The target is a bacterial glutaredoxin: MTDDSQARIAQLVKENEVLLFMKGTPLFPQCGFSSKAISILDHLGVDYGTVDVLQDQGIRQGIKQFSDWPTIPQLYVKGEFVGGSDIMMEMYEAGELHTLFAKGAAA

The starting antibody Fv, numbered sequentially along each chain, is: VH: EVQLVESGAEVKKPGSSVKVSCKASGYTFTDGAIHWVRQAPGQGLEWMGGIDVEFDITYYAQKFQGRVTITADESTSTAYMELSSLRSEDTAVYYCARGEEDPFFRLDVWGQGTTVTVSS VL: QSALTQPASVSGSLGQSVTISCTGTSSDVRRFGSFSWYQQHPGKAPNLMIYETTRASGVSNRFSGSKSGNTASLTISGLQAEDEADYYCSSRNRNGRIVFGGGTKLTVL

A model of the two together, with the target as the first chain:
Amino acid sequence: MTDDSQARIAQLVKENEVLLFMKGTPLFPQCGFSSKAISILDHLGVDYGTVDVLQDQGIRQGIKQFSDWPTIPQLYVKGEFVGGSDIMMEMYEAGELHTLFAKGAAA
Amino acid sequence: EVQLVESGAEVKKPGSSVKVSCKASGYTFTDGAIHWVRQAPGQGLEWMGGIDVEFDITYYAQKFQGRVTITADESTSTAYMELSSLRSEDTAVYYCARGEEDPFFRLDVWGQGTTVTVSS
Amino acid sequence: QSALTQPASVSGSLGQSVTISCTGTSSDVRRFGSFSWYQQHPGKAPNLMIYETTRASGVSNRFSGSKSGNTASLTISGLQAEDEADYYCSSRNRNGRIVFGGGTKLTVL
């Protein structure tokens, strides 16, 4: 693979404690699933970074291969793939996502 | 109108392969995914795999990994599923279904089904 | 066995309500995503009825979906003869792959 999207994604997830790959930006999300993911993170009040995959087709294709997960958005916490918007909602409703971020904050 | 039209019924011998086509119309083919779901006589639905048409990325159920190949031809808006090393247990109706990229698993439009019979 | 468990059959009388359950049984039960429900009449392709709690286009408001923990439920009120069919739940597993439940045959008495 001459496109080094995997290395670029690995660096992005390593450099950002909480990173969301999404369609659009937090101010202008471009699909309902990305909007839902942003709403969850905003409600929890965590600092997070975003990558707008619509601005980088190499990342858009690469992130699906990186996680072996077919959909966008994708949440990463401390370099580990957590899930998409449906998994985030389930974890949020169960209090697991708050706990995940609280453990990071305690470090 | 969104439609998926599958190829006709097939009768196959054990050890051979079958390739089923799924012609899509009424939407932009690269905007969604195509999934393959089979149903043996009197049995439930079984997901085999799917393809993100835009990026040509395939996802397979573990059970079928190594025996199934899913492809798409953008120029004809047609997806294909090829199942090799057929056994009698592969006798089933094979459905294609459209999924949206972000709700990849939400299968909102289905083909009519293709009956594949594997008999010696 | 399917990672999604449904009763093999349920029955209800005309005009009554019935609920069909679907429970994630994998070791990582909280990793199942959104649930959806499909109806299948004999000899026909499956038909999407509900995604999460949203009814698909043209689906009667007699059909409703809900979720509590790792269990999704399809409730059909005001049962009609045409509701007699097989019902499948579906979700994505921890690896992002689609799984179907084993199916539930609804008999309308």

All structures and effects on binding are a computational model's estimates, presumably reasonable ones, and none has been measured.

## Step 1: light Ser34Ala

Light Ser34, in CDR-L1, hydrogen-bonds through its backbone to target Asp86. The predicted affinity conferred by Ser34Ala roughly equals that of the starting sequence, which remains the working design. Alanine keeps the bond, which needs no particular side chain, and this probably explains the tolerance.

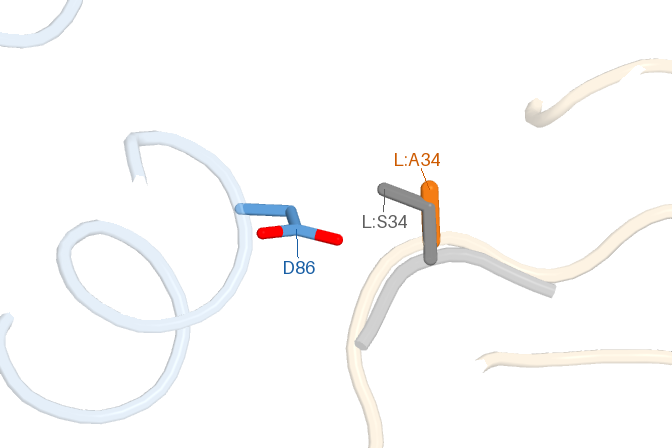
Light Ser34Ala beside target Asp86, with the old side chain in gray, the new one in orange and the target in blue. Dashes in these pictures mark polar contacts in a single prediction; the discussion ignores those that don't recur across predictions.

## Step 2: heavy Asp52Glu

Heavy Asp52, in CDR-H2, forms a salt bridge with target Lys64. After Asp52Glu, the predicted affinity is far lower, and the complex cannot be modelled reliably. Since the charge is conserved, the extra methylene may carry the carboxylate beyond the spot where it fits.

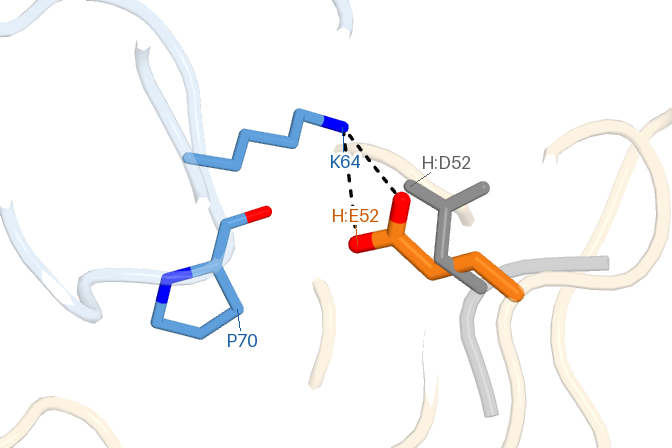
Heavy Asp52Glu with target Lys64 and Pro70.

## Step 3: heavy Phe55Asp

Heavy Phe55, also in CDR-H2, rests against Arg60 and Gln61 on a target helix. Given Phe55Asp, the variant is expected to fall short of the working design in binding.

Aspartate forms salt bridges with target Arg60 and Lys64, a hydrogen bond to Gln57 and a backbone hydrogen bond to Gln61. Heavy Ile57 shifts from target Gln65 to Gln61, and heavy Tyr59 leaves target Trp69. Polar groups must shed water to pair, so the new bonds may not repay the loss of aromatic packing.

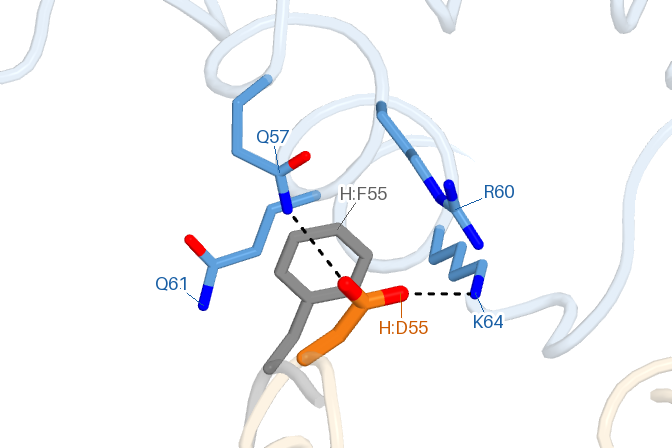
Heavy Phe55Asp with target Gln57, Arg60, Gln61 and Lys64.

## Step 4: heavy Phe55Asn + Glu101Gln

This step replaces the same ring together with heavy Glu101, a CDR-H3 residue that pairs with target Lys23, Arg60 and Lys64. The prediction flags Phe55Asn + Glu101Gln as a possible large loss of affinity. No dependable bound arrangement emerges. Removing both packing and charge is a plausible cause, although the two contributions cannot be separated.

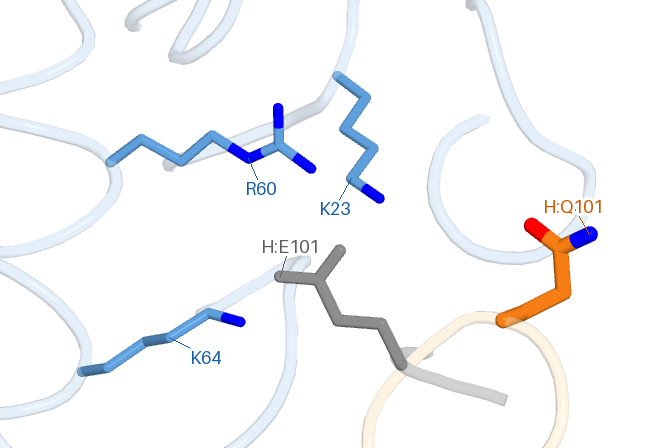
Heavy Glu101Gln, laid onto the earlier design's pose, with target Lys23, Arg60 and Lys64.

## Step 5: heavy Asp102Ile

Heavy Asp102, in CDR-H3, forms a salt bridge with target Lys23 and lies against target Phe33. The Asp102Ile variant shows a large loss in computed affinity, and its placement on the target is uncertain. Isoleucine could in principle pack against a ring but cannot pair with lysine, which suggests that the carboxylate is what matters.

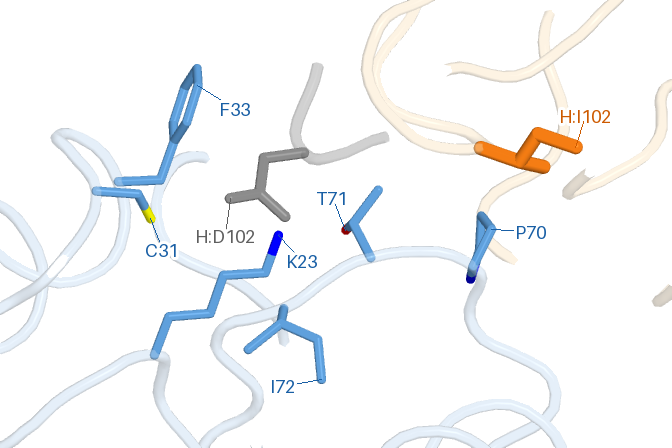
Heavy Asp102Ile, laid onto the earlier design's pose, with target residues including Lys23, Cys31 and Phe33.

## Step 6: light Gly33Lys

Light Gly33, in CDR-L1, only grazes target Asp86 and Ile87. Introducing Gly33Lys lowers the predicted affinity.

Lysine packs against target Ile87 and Glu90, and heavy Phe105 reaches target Pro70. However, light Ser34 trades its backbone bond to target Asp86 for a side-chain bond, and heavy Tyr59 loses target Trp69. Glycine may allow a loop shape that a longer residue disturbs.

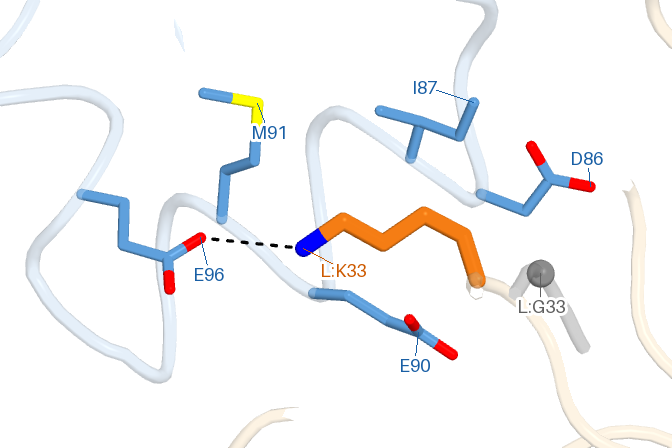
Light Gly33Lys with target residues including Asp86, Ile87 and Glu90.

## Step 7: heavy Ile57Gln

Heavy Ile57, in CDR-H2, sits against target Lys64 and Gln65. The modelled affinity conferred by Ile57Gln trails that of the working design. Glutamine still touches target Gln65 and hydrogen-bonds to it, but no longer covers Lys64. A nonpolar side chain probably suits the hydrocarbon stem of that lysine better.

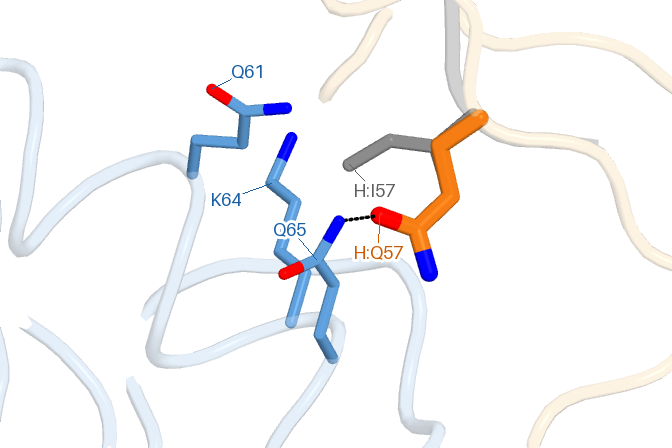
Heavy Ile57Gln with target Gln61, Lys64 and Gln65.

## Step 8: heavy Glu54Gln + Pro103Ala

Heavy Glu54, in CDR-H2, forms a salt bridge with target Arg60, while heavy Pro103, in CDR-H3, lies on target Phe33. After Glu54Gln + Pro103Ala, the predicted affinity is higher, and both mutations enter the working design.

Heavy Gln54 only brushes target Gln57 and Arg60, as heavy Ala103 does target Phe33. Heavy Asp102 gains packing against target Cys31, and heavy Phe105 against target Pro70, while heavy Phe104 and light Arg92 lose their contacts with target Thr71. The loops may settle more comfortably, but the contacts give no clear explanation, and neither mutation can be credited alone.

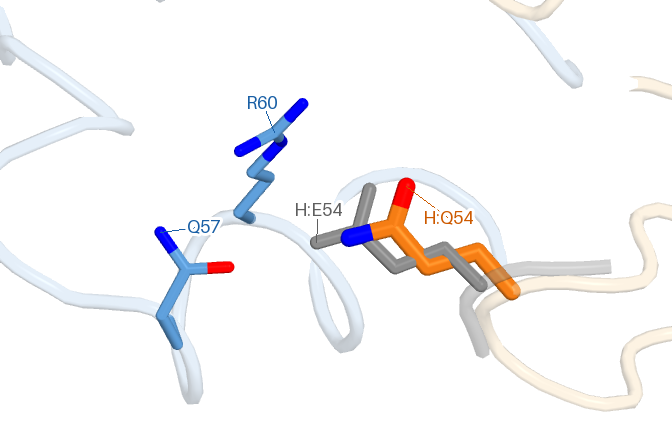
Heavy Glu54Gln with target Gln57 and Arg60.

## Step 9: heavy Ala33Phe

Heavy Ala33, in CDR-H1, has no consistent contact with the target. Given Ala33Phe, the variant is expected to surpass the working design in binding, and it is carried forward.

The new ring reaches target Pro70. Heavy Phe104 and light Arg92 recover target Thr71, and heavy Tyr59 meets target Asp68. In exchange, heavy Phe105 leaves target Pro70, and heavy Ile57 and Glu101 stop packing against target Lys64. Aromatic rings pack well on proline, so filling this space is a likely source of the gain.

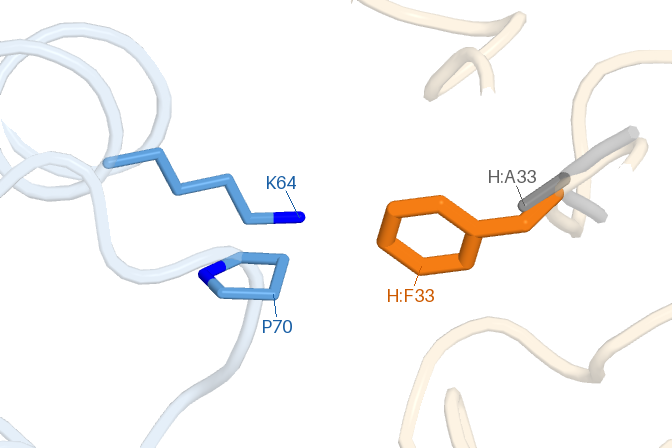
Heavy Ala33Phe with target Lys64 and Pro70.

## Step 10: heavy Phe55Asp

Phe55Asp returns in a design where heavy Phe55 covers target Arg60, Gln61 and Lys64. The prediction flags a possible loss of affinity, and phenylalanine stays.

Aspartate again pairs with both basic residues, and heavy Gln54 and Ile57 gain contacts along the same helix. Meanwhile, heavy Phe33 loses target Pro70, and heavy Tyr59 loses target Asp68 and Trp69. As in step 3, added salt bridges seem a poor exchange for packing.

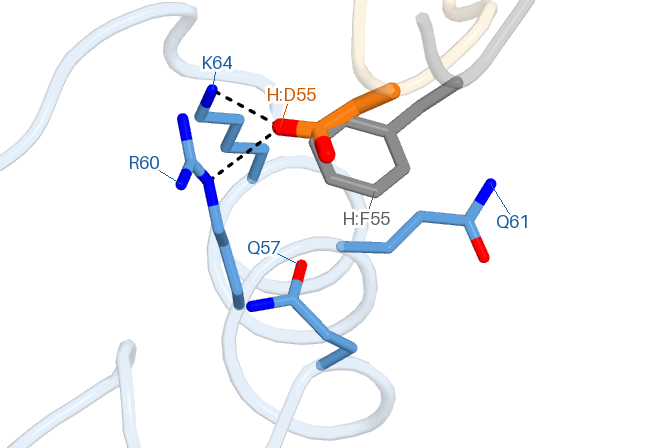
Heavy Phe55Asp beside target Gln57, Arg60, Gln61 and Lys64.

## Step 11: light Val29Pro

Light Val29, in CDR-L1, makes no lasting contact with the target. The Val29Pro variant shows a gain in computed affinity and becomes the working design.

Proline settles against the helical target residues Glu90 and Met91, although light Arg31 loses a salt bridge with target Glu96 and heavy Tyr59 leaves target Asp68. The ring offers a compact nonpolar surface and restricts the backbone, and either property could help seat the loop.

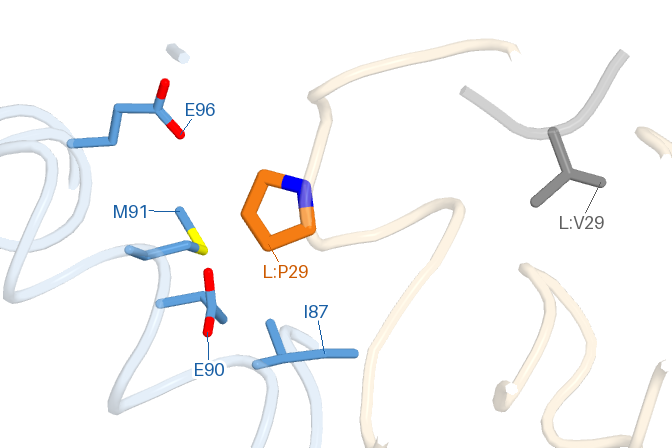
Light Val29Pro, with the old binder laid onto the new pose, beside target Ile87, Glu90, Met91 and Glu96.

## Step 12: heavy Tyr59Ile + light Arg94Gln

Heavy Tyr59, in CDR-H2, packs against target Pro70, and light Arg94, in CDR-L3, skims target Trp69. Introducing Tyr59Ile + Arg94Gln sharply lowers the predicted affinity. Both replacements keep their predecessors' contacts, which therefore do not explain the result. The missing ring, the missing charge or both could be responsible.

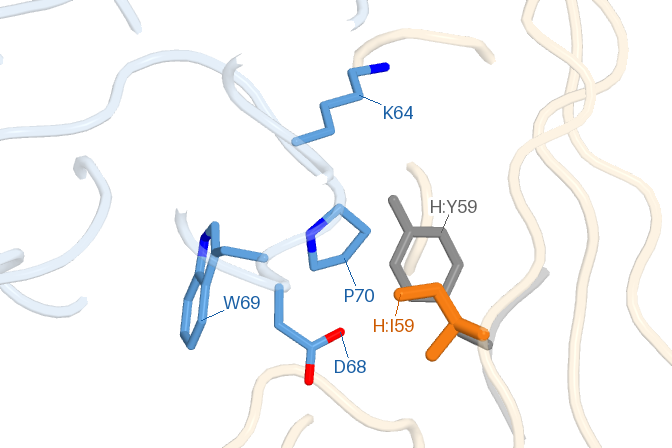
Heavy Tyr59Ile with target Lys64, Asp68, Trp69 and Pro70.

## Step 13: light Ser34Ala

Light Ser34 now hydrogen-bonds to target Asp86 through both its backbone and its hydroxyl. The predicted affinity conferred by Ser34Ala trails that of the working design. Only the backbone bond survives. The contrast with step 1 probably arises because the hydroxyl has since acquired a partner, illustrating how a mutation's effect depends on its background.

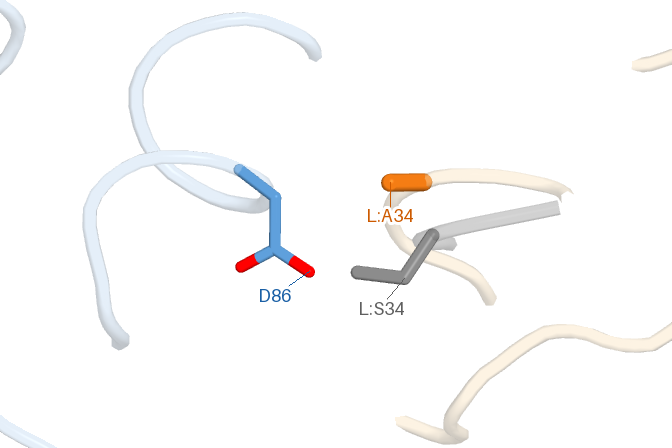
Light Ser34Ala with target Asp86.

## Step 14: light Arg97Gln

Light Arg97, in CDR-L3, holds target Asp68 by a salt bridge and a hydrogen bond to its backbone. After Arg97Gln, the modelled affinity is far lower.

Glutamine finds no stable partner on the target. Heavy Tyr59 meets target Asp68, heavy Glu101 pairs again with target Lys64, and light Arg94 replaces light Lys67 at target Glu90. These adjustments apparently cannot make up for the arginine's double attachment.

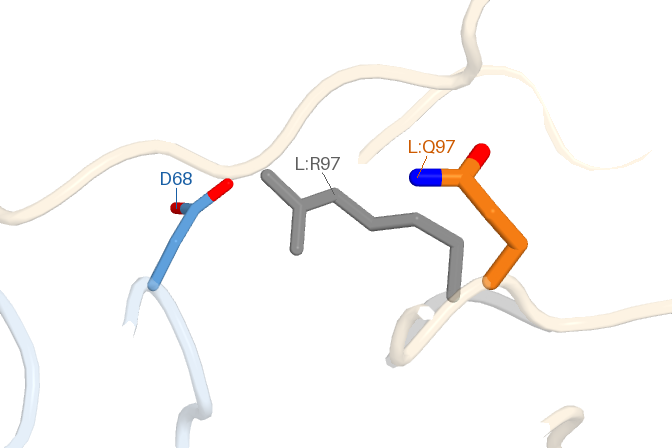
Light Arg97Gln with target Asp68.

## Step 15: light Arg97Lys

Light Arg97Lys replaces the same partner of target Asp68 while conserving its charge. The variant is expected to fall far short of the working design in binding. Lysine keeps the salt bridge but loses the bond to the target backbone. Charge alone thus seems insufficient, and arginine's broad guanidinium group is probably needed to make both interactions at once.

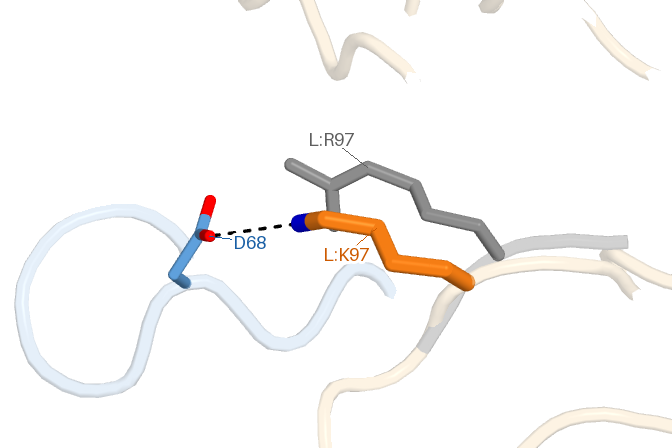
Light Arg97Lys with target Asp68.

## Step 16: heavy Glu101Ile

Heavy Glu101 now bridges target Lys23 and Arg60. The prediction flags Glu101Ile as a possible loss of affinity, and the mutation is not retained. Isoleucine makes only a glancing contact with target Arg60, presumably leaving this basic patch short of a counter-charge.

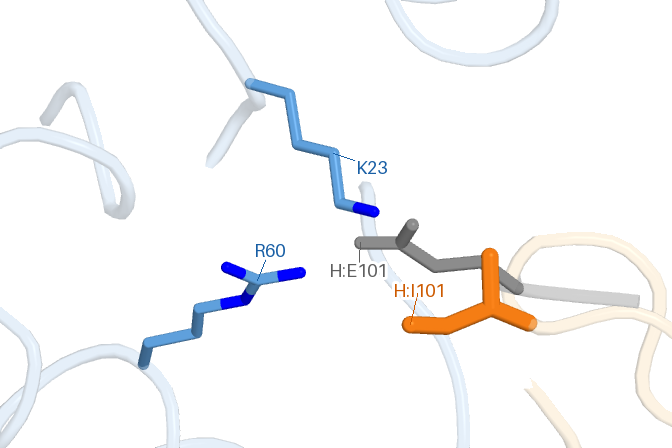
Heavy Glu101Ile with target Lys23 and Arg60.

## Step 17: heavy Gln54Asp

Heavy Gln54 lightly touches target Gln57 and Arg60. The Gln54Asp variant shows a loss in computed affinity. Aspartate makes no persistent contact and does not restore the salt bridge of the original glutamate. It may be too short to reach target Arg60 while adding charge near heavy Asp52, though the contacts say little.

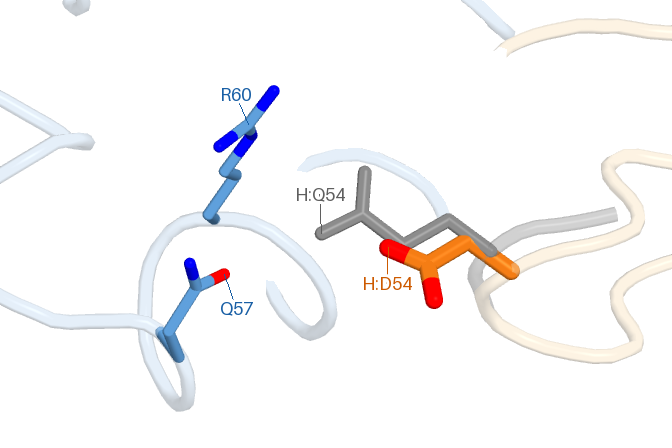
Heavy Gln54Asp with target Gln57 and Arg60.

## Step 18: heavy Gln54Asp + light Gly96Leu

The same heavy mutation is joined by one at light Gly96, which lies in CDR-L3 just within reach of target Trp69 and Pro70. Introducing Gln54Asp + Gly96Leu greatly lowers the predicted affinity. Neither new residue engages the target consistently. Because Gln54Asp alone costs less, leucine probably adds a penalty, perhaps by distorting the loop that carries light Arg97.

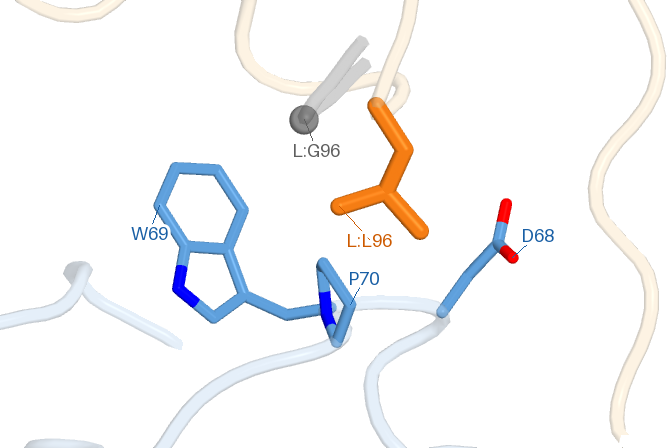
Light Gly96Leu with target Asp68, Trp69 and Pro70.

## The resulting design

The best design overall is that of step 11, which carries heavy Ala33Phe + Glu54Gln + Pro103Ala and light Val29Pro. It is predicted to bind far better than the starting design, and its interface is modelled with confidence.

Its sequence is: VH: EVQLVESGAEVKKPGSSVKVSCKASGYTFTDGFIHWVRQAPGQGLEWMGGIDVQFDITYYAQKFQGRVTITADESTSTAYMELSSLRSEDTAVYYCARGEEDAFFRLDVWGQGTTVTVSS VL: QSALTQPASVSGSLGQSVTISCTGTSSDPRRFGSFSWYQQHPGKAPNLMIYETTRASGVSNRFSGSKSGNTASLTISGLQAEDEADYYCSSRNRNGRIVFGGGTKLTVL

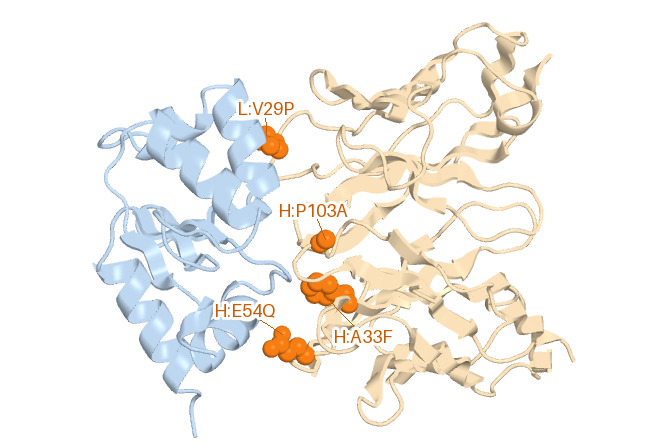
The whole final complex, with the target in pale blue, the binder in pale orange and the side chains that differ from the start as orange spheres.

## What the target asks of a binder

The predictions favor precisely placed charges. Heavy Asp52, Glu101 and Asp102 meet the basic patch of target Lys23, Arg60 and Lys64, while light Arg97 holds both the side chain and the backbone of target Asp68. Target Asp86 accepts hydrogen bonds from light Ser34 and pairs with light Arg92, and target Glu90 pairs with light Lys67, although these last two salt bridges are not tested directly.

Around these charges, the predictions favor nonpolar packing: an aromatic ring at heavy 55 and an aliphatic side chain at heavy 57 against the target helix from Arg60 to Gln65, phenylalanine at heavy 33 near target Pro70, and proline at light 29 against target Glu90 and Met91. Heavy Gln54, Tyr59 and Ala103 also belong to the favored design, but their support comes mainly from paired mutations.

The changes to avoid are replacing packing residues with polar ones, removing the acids of CDR-H3, placing aspartate at heavy 54, and putting large side chains on the glycines at light 33 and probably light 96. Even exchanges that conserve charge at heavy 52 and light 97 carry large predicted penalties, so side-chain length and shape appear to matter there along with charge.